# Nanobody replacements against an SCP2 sterol-binding domain-containing protein

The target was an SCP2 sterol-binding domain-containing protein from Mesangiospermae, or possibly one domain of it.

Target sequence: MASSDLKSAALMDQMKAHFSTDAGKAITKKIGLVYQINIAPKKIGFNEEIYVVDLKKGEVTKGPYEGGKPDATFSFTDADFIKIATGKMNPQFAFMRGAMKVKGSLSAAQKFTPDIFPKPSKM

Starting nanobody, numbered sequentially along the chain: QVQLVESGGGLVQPGRSLRLSCAASGYSISSLRMAWYRQAPGKQRELVASIYSPSRINYADSVKGRFTISRDNGKNTVYLQMNSLKPEDTAVYYCNVIFSNYWGQGTQVTVSS

Co-folded model of the target and the binder:
């Protein structure tokens, strides 16, 4: 994976590994959608690194989705993504305050839950 | 575009009940997680209740046991039954699709003697 100064890069590696476990395979089968995750070092919209979380294939890749349009796209700062992914910030609260931006299918976005991460926070 | 229209608000005495309605047009809400929010003067909008299905419902602690969210997918409508109303429930109430940034006018609920 390309070098990254983002703390979220380690979480993406952990998520990738999680999808190989029995628990992770159950989550990918349950959701079966493709998400794009844009992570900015400090400010959403600036110097973002792009990740694709492909729950159809159980893959996490860096760069834009090459299989068409993702089902939903989320944007965060690095710090806020970690808080949300570790259960320290509620996703709907984050959305209402602009800490999480959402584009694409709202039905798909609503299925992006903390269960996608290896431990243990729930939306 | 999505249109959500809130109704059923009013001025009521403490301890009384109101039933709010949220009628959706432009698309079906049957497969979507829906929520009621409220915003009191000088405060941020807060989540009150959310519903995906009859068995997947969440409430804010401040309304648990007093408010009931429900939906009628045949009418493409979400409801909020508000019992045992308190002055601190005074707010403009909004419904919305979870993670949507489009907001209607809301409906005013005022609980006062």
């Amino acid at each position: 994976m390309a070098s990254s100064d983002l703390k979220s890069a380690a979480l993406m590696d952990q998520m990738k590994a999680h999808f190989s476990t029995d628990a992770g395979k159950a989550i990918t089968k349950k959701i079966g959608l493709v998400y794009q995750i844009n992570i900015a070092p400090k400010k959403i919209g600036f110097n973002e690194e792009i990740y694709v979380v492909d729950l159809k294939k159980g893959e996490v890749t860096k760069g834009p989705y090459e299989g068409g349009k993702p089902d939903a796209t989320f944007s965060f700062t690095d710090a806020d993504f970690i808080k949300i992914a570790t259960g320290k910030m509620n996703p709907q609260f984050a959305f209402m305050r602009g800490a999480m931006k959402v584009k694409g299918s709202l039905s798909a976005a609503q299925k992006f839950t903390p269960d996608i991460f290896p431990k243990p926070s729930k939306m | 575009q999505v249109q959500l229209v809130e109704s059923g608000g009013g001025l009521v005495q403490p301890g009384r009940s109101l039933r709010l309605s949220c009628a959706a047009s432009g698309y079906s809400i049957s497969s979507l997680r829906m929520a009621w929010y409220r915003q009191a003067p000088g405060k941020q909008r807060e989540l009150v209740a959310s519903i995906y299905s009859p068995s997947r419902i969440n409430y804010a602690d401040s309304v648990k046991g007093r408010f009931t969210i429900s939906r009628d997918n045949g009418k493409n409508t979400v409801y909020l039954q508000m019992n045992s109303l308190k002055p601190e429930d005074t707010a403009v109430y909004y419904c919305n699709v979870i993670f949507s940034n489009y907001w209607g006018q809301g409906t005013q609920v005022t609980v006062s003697s």

All structures and outcomes here were computed predictions, and none was confirmed by experiment.

## Leucine 32 to isoleucine and arginine 33 to glycine

In the binder's CDR1, Leu32 rested against target Ser107, while Arg33 lay against target Gln110 and made a backbone hydrogen bond to it. With isoleucine and glycine in their places, predicted affinity rose, and this mutant became the running best.

Ile32 reached target Leu106, Ser107 and Gln110, and Gly33 kept the backbone bond. Binder Tyr52 also met Gln110, and binder Arg56 bonded to its backbone. Removing the long arginine may have let the loops settle against this helix, but neither replacement was tested alone.

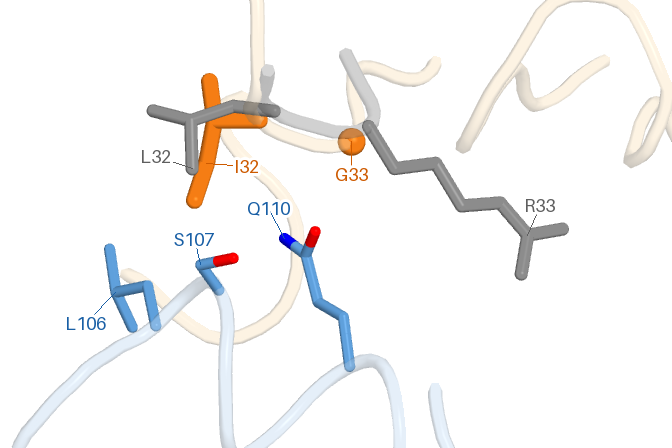
Leucine 32 to isoleucine and arginine 33 to glycine, with old side chains gray, new ones orange, and target Leu106, Ser107 and Gln110 blue. These views use one predicted model apiece and draw its polar contacts as dashes; the text goes by what most predictions agree on, which may be fewer bonds.

## Isoleucine 98 to valine

Ile98, in CDR3, touched target Gln92 and Gln110 and made a backbone hydrogen bond to the latter. Modelled binding was impaired with valine, so isoleucine stayed.

Val98 kept all these contacts, leaving the loss unexplained. Being one carbon smaller, it may have filled the space less snugly.

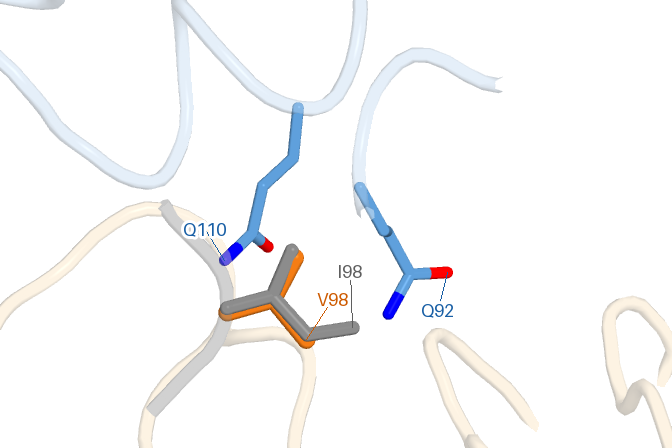
Isoleucine 98 to valine, with target Gln92 and Gln110.

## Serine 28 to threonine

Ser28, in CDR1, had no stable contact with the target. Threonine gave essentially no change in predicted binding and was not carried forward.

Thr28 found no partner either, so its extra methyl group probably lay outside the interface.

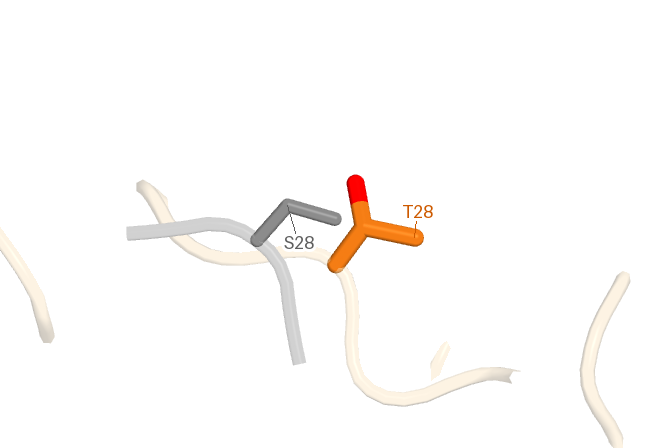
Serine 28 to threonine, with no target residue near enough to draw.

## Isoleucine 32 to leucine and glycine 33 to proline

Binder Ile32 contacted target Leu106, Ser107 and Gln110, beside the backbone bond from Gly33 to Gln110. The model suggested that leucine and proline left affinity far lower than before, and the running best stood.

The mutant could not be placed reliably on the target. Leucine had been accommodated in the starting design, making proline the likelier cause: it restricts the backbone and has no amide hydrogen to donate.

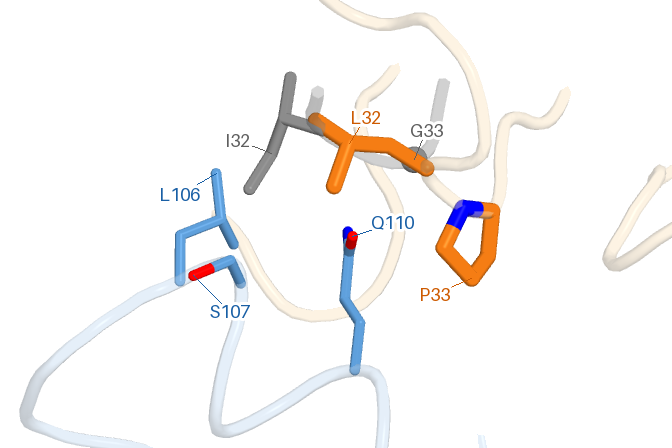
Isoleucine 32 to leucine and glycine 33 to proline, with target Leu106, Ser107 and Gln110.

## Glycine 33 to tyrosine and serine 100 to threonine

Binder Gly33 made its backbone bond to target Gln110, while Ser100 in CDR3 only grazed target Phe95 and Leu106. According to the model, the two replacements probably impaired recognition, and neither was kept.

The binder shifted. Tyr33 bonded to target Asn90 and touched Pro91, and Thr100 made a backbone bond to target Gln92. Other contacts formed too, but binder Ile32 left target Leu106, and binder Tyr37 and Arg45 left target Met96. The gains apparently did not repay this lost nonpolar packing.

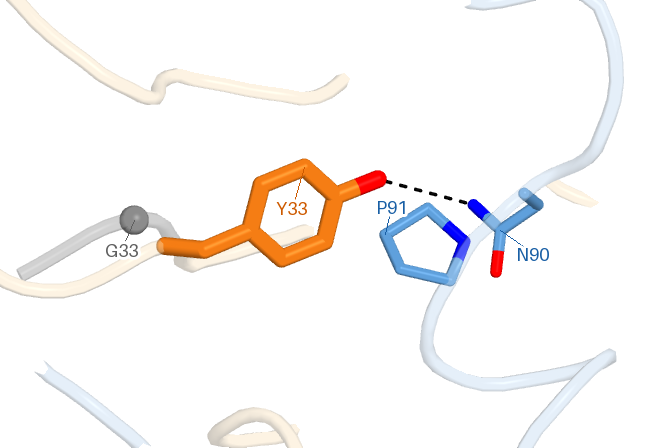
Glycine 33 to tyrosine, with the old binder laid onto the new pose beside target Asn90 and Pro91.

## Isoleucine 32 to valine and glycine 33 to alanine

This mutant shortened binder Ile32, which spanned target Leu106, Ser107 and Gln110, and added a methyl group to Gly33, which bonded to Gln110. What followed was a large impairment of predicted binding, and the pair was dropped.

Val32 touched only Ser107, although Ala33 kept the backbone bond. Binder Ile98 lost its packing against target Gln110, as did binder Arg45 against target Met96. The loop may have needed glycine's conformational freedom, though valine could have contributed.

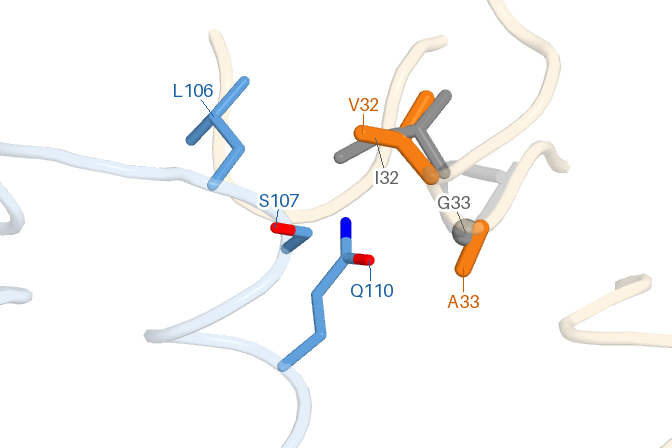
Isoleucine 32 to valine and glycine 33 to alanine, with target Leu106, Ser107 and Gln110.

## Serine 50 to leucine

Ser50, in CDR2, formed a hydrogen bond to target Gln92. For the leucine mutant, computed affinity fell relative to the running best, which kept serine.

Leu50 only brushed Gln92. Binder Asn96 and Phe99 gained hydrogen bonds to that glutamine, while binder Leu47 lost its packing and Tyr52 its bond there. The bulkier side chain probably crowded this part of the interface.

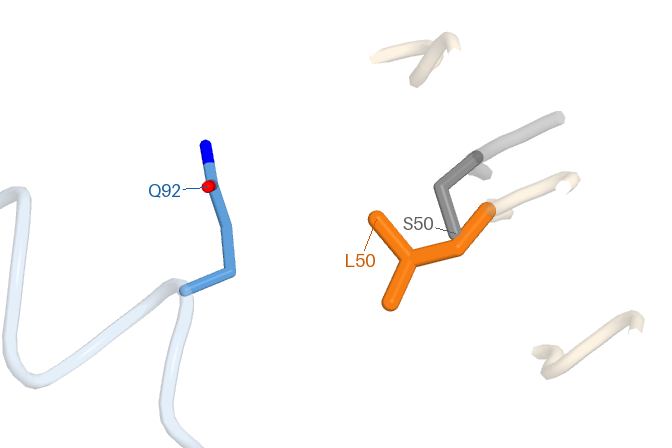
Serine 50 to leucine, with target Gln92.

## Serine 31 to valine and asparagine 101 to lysine

Ser31 in CDR1 lightly touched target Ser107, and Asn101 in CDR3 skimmed target Phe95. Predicted binding was impaired under the two replacements, and both were discarded.

Val31 remained at the fringe of Ser107, and Lys101 had no lasting target contact. Such marginal changes did not explain the decline.

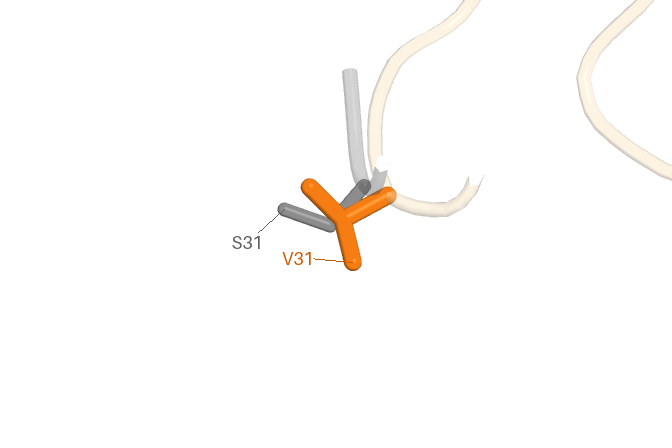
Serine 31 to valine, with no target residue near enough to draw.

## Isoleucine 32 to valine and asparagine 58 to phenylalanine

Binder Ile32 lay against target Leu106, Ser107 and Gln110, whereas Asn58 in CDR2 had no consistent target partner. Valine and phenylalanine together made a better predicted binder, which became the running best.

Val32 retained Leu106 and Ser107, and binder Ser31 gained a backbone bond to Ser107. Phe58 made no stable contact, so any contribution from it may have been indirect. The credit could not be divided, but valine's acceptability here suggested that alanine had been the main problem in the Val32 and Ala33 mutant.

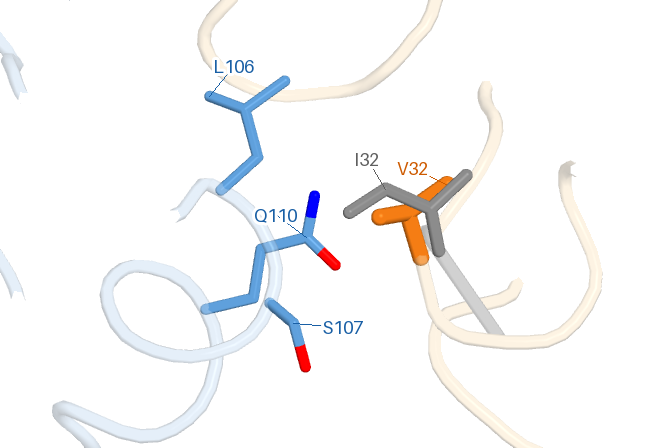
Isoleucine 32 to valine, with target Leu106, Ser107 and Gln110.

## Isoleucine 98 to valine, alongside Val32 and Phe58

In the updated running best, Ile98 still touched target Gln92 and Gln110 and held its backbone bond to Gln110. The model suggested that valine again lowered affinity, and isoleucine remained.

Val98 preserved those contacts, but binder Tyr37 lost its bond to target Gln92, and binder Leu47 parted from target Phe93. Two losses in different backgrounds suggested that isoleucine's extra volume helped seat the binder.

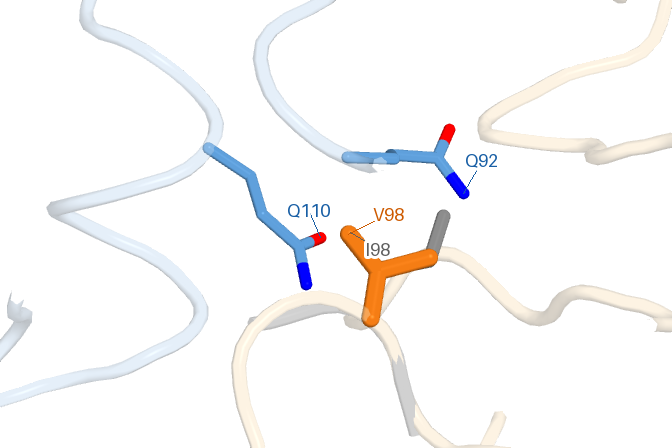
Isoleucine 98 to valine, shown with target Gln92 and Gln110.

## Phenylalanine 99 to arginine

Phe99, in CDR3, sat among target Pro91, Gln92, Phe95, Met100, Val102, Ala109 and Gln110. By the model's account, arginine probably impaired recognition severely, and it was not adopted.

No dependable pose emerged. The ring had occupied a largely hydrophobic pocket between helices, where burying a charge without an acidic partner would likely be costly.

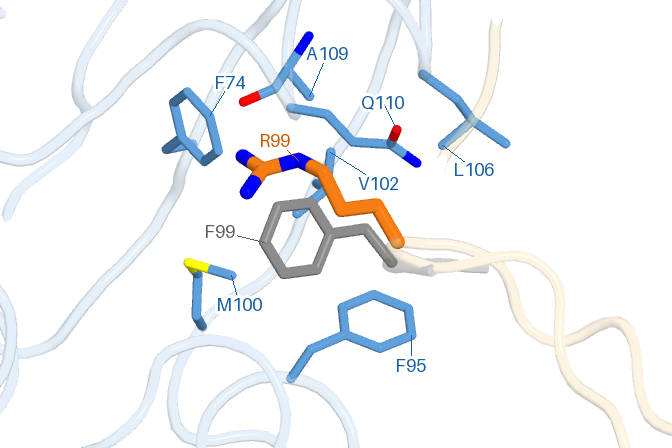
Phenylalanine 99 to arginine, with the mutant laid onto the earlier pose among target Phe74, Phe95, Met100, Val102, Leu106, Ala109 and Gln110.

## Isoleucine 98 to glutamine

Glutamine replaced binder Ile98, which leaned on target Gln92 and Gln110 and made a backbone bond to the latter. A large loss of predicted binding followed, leaving the running best unchanged.

The mutant's placement was too uncertain to assign contacts. Together with the valine results, this suggested a need for sufficient nonpolar bulk. Even glutamines on a target offer methylene groups for such packing.

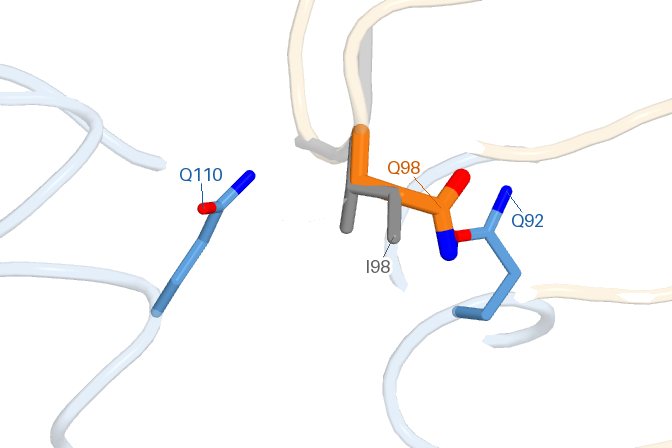
Isoleucine 98 to glutamine, with target Gln92 and Gln110.

## Tyrosine 27 to leucine and serine 100 to aspartate

Tyr27 in CDR1 just reached target Leu106, and Ser100 in CDR3 grazed target Phe95 and Leu106. For this mutant, expected affinity fell below that of the running best, and neither replacement was retained.

Leu27 had no steady partner, while binder Asp100 and Val97 settled against Leu106. Binder Arg56 lost its bond to the backbone of target Gln110, and binder Trp103 left target Met96. A carboxylate beside leucine may have been unfavorable, though removing the tyrosine ring could also have mattered.

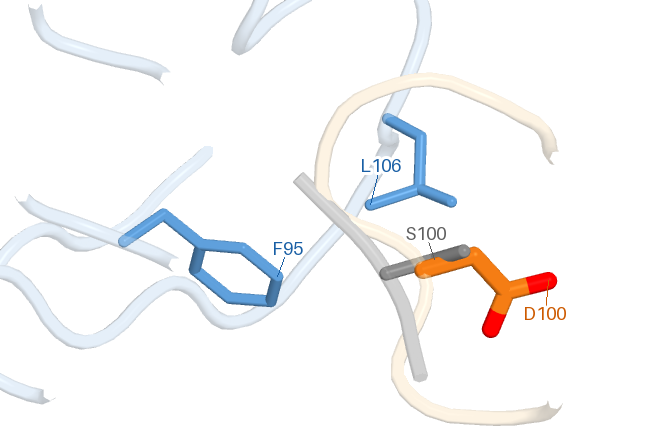
Serine 100 to aspartate, with target Phe95 and Leu106.

## Arginine 56 to leucine

Arg56, in CDR2, formed a hydrogen bond to the backbone of target Gln110. Modelled binding was greatly impaired with leucine, so arginine stayed.

No reliable complex was obtained. Leucine has neither arginine's reach nor its side-chain donors, so the replacement may have removed a polar anchor.

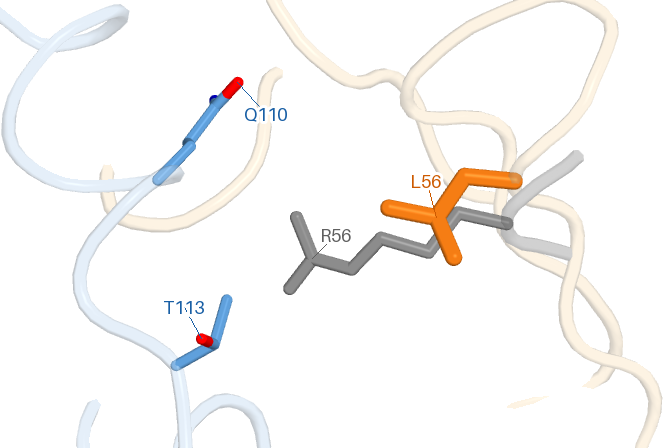
Arginine 56 to leucine, with target Gln110 and Thr113.

## Glycine 33 to histidine and arginine 56 to proline

Binder Gly33 and Arg56 both made hydrogen bonds with target Gln110. Histidine and proline gave a far worse predicted binder and were set aside.

The binding pose was unresolved. Either replacement could have been responsible, since histidine removed glycine's flexibility, while proline eliminated arginine's donors and constrained CDR2.

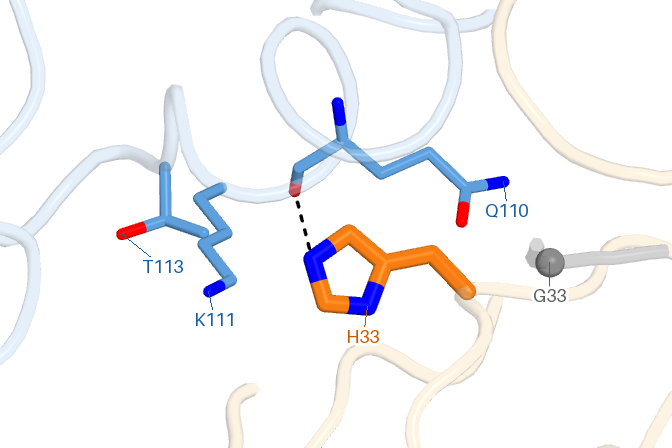
Glycine 33 to histidine, with target Gln110, Lys111 and Thr113.

## Serine 50 to glycine

This replacement removed the side chain of binder Ser50, which had bonded to target Gln92. The model suggested that it left affinity higher than before, and the mutant became the running best.

The pose shifted, with Gly50 only brushing target Met96. Binder Ala35 now met Met96, Tyr27 met target Leu106, and Val32 moved from target Ser107 to Gln110. The backbone bonds of binder Ser31 and Gly33 were lost. Given leucine's poorer result, room at position 50 seemed to matter more than serine's hydrogen bond.

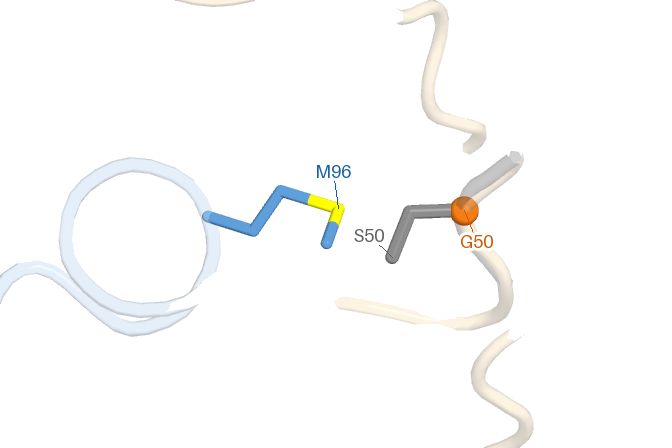
Serine 50 to glycine, with the old binder laid onto the new pose beside target Met96.

## The resulting design

The overall best carried leucine 32 to valine, arginine 33 to glycine, serine 50 to glycine and asparagine 58 to phenylalanine. It was predicted to bind far better than the starting nanobody, with a confidently modelled interface.

Final sequence: QVQLVESGGGLVQPGRSLRLSCAASGYSISSVGMAWYRQAPGKQRELVAGIYSPSRIFYADSVKGRFTISRDNGKNTVYLQMNSLKPEDTAVYYCNVIFSNYWGQGTQVTVSS

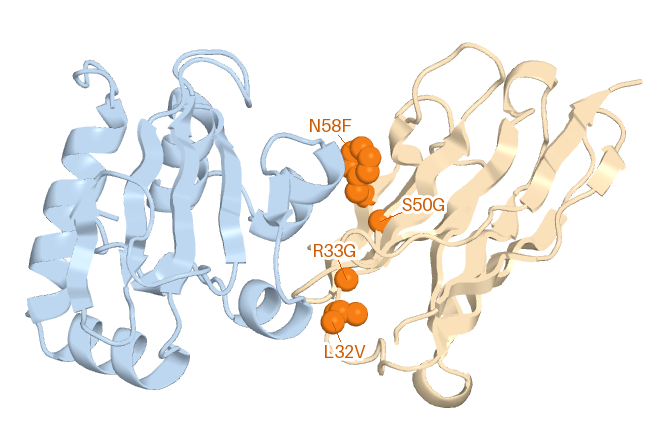
The whole final complex, with the target pale blue, the binder pale orange, and side chains that differ from the start as orange spheres.

## What the predictions favored

The predictions favored a hydrophobic CDR3 anchor. In the final complex, the ring of binder Phe99 sat among target Pro91, Gln92, Phe95, Met100, Ala109 and Gln110. Binder Ile98 lay against target Gln92, Phe95 and Met96 and kept its backbone bond to Gln110.

Nonpolar and aromatic side chains surrounded this anchor, although most were never varied alone. Binder Tyr27, Val97 and Tyr102 covered target Leu106, and Val32 met target Gln110. Binder Ala35, Leu47 and Tyr52 gathered around target Met96, while Tyr52 and Phe58 reached target Phe93. Hydrogen bonds joined binder Tyr37 to the backbone of target Met96, and binder Ser53 to target Asn90 and Gln92.

The favored binder also had a beta-branched residue at 32, glycine at 33 and 50, and arginine at 56. The evidence for Gly33 and Arg56 came before the last shift in pose, after which neither was among the direct contacts. The predictions argued against charge at 99, a smaller or polar residue at 98, bulk at 50 and loss of arginine at 56. They also disfavored every mutant that replaced Gly33, though each of those carried a second replacement.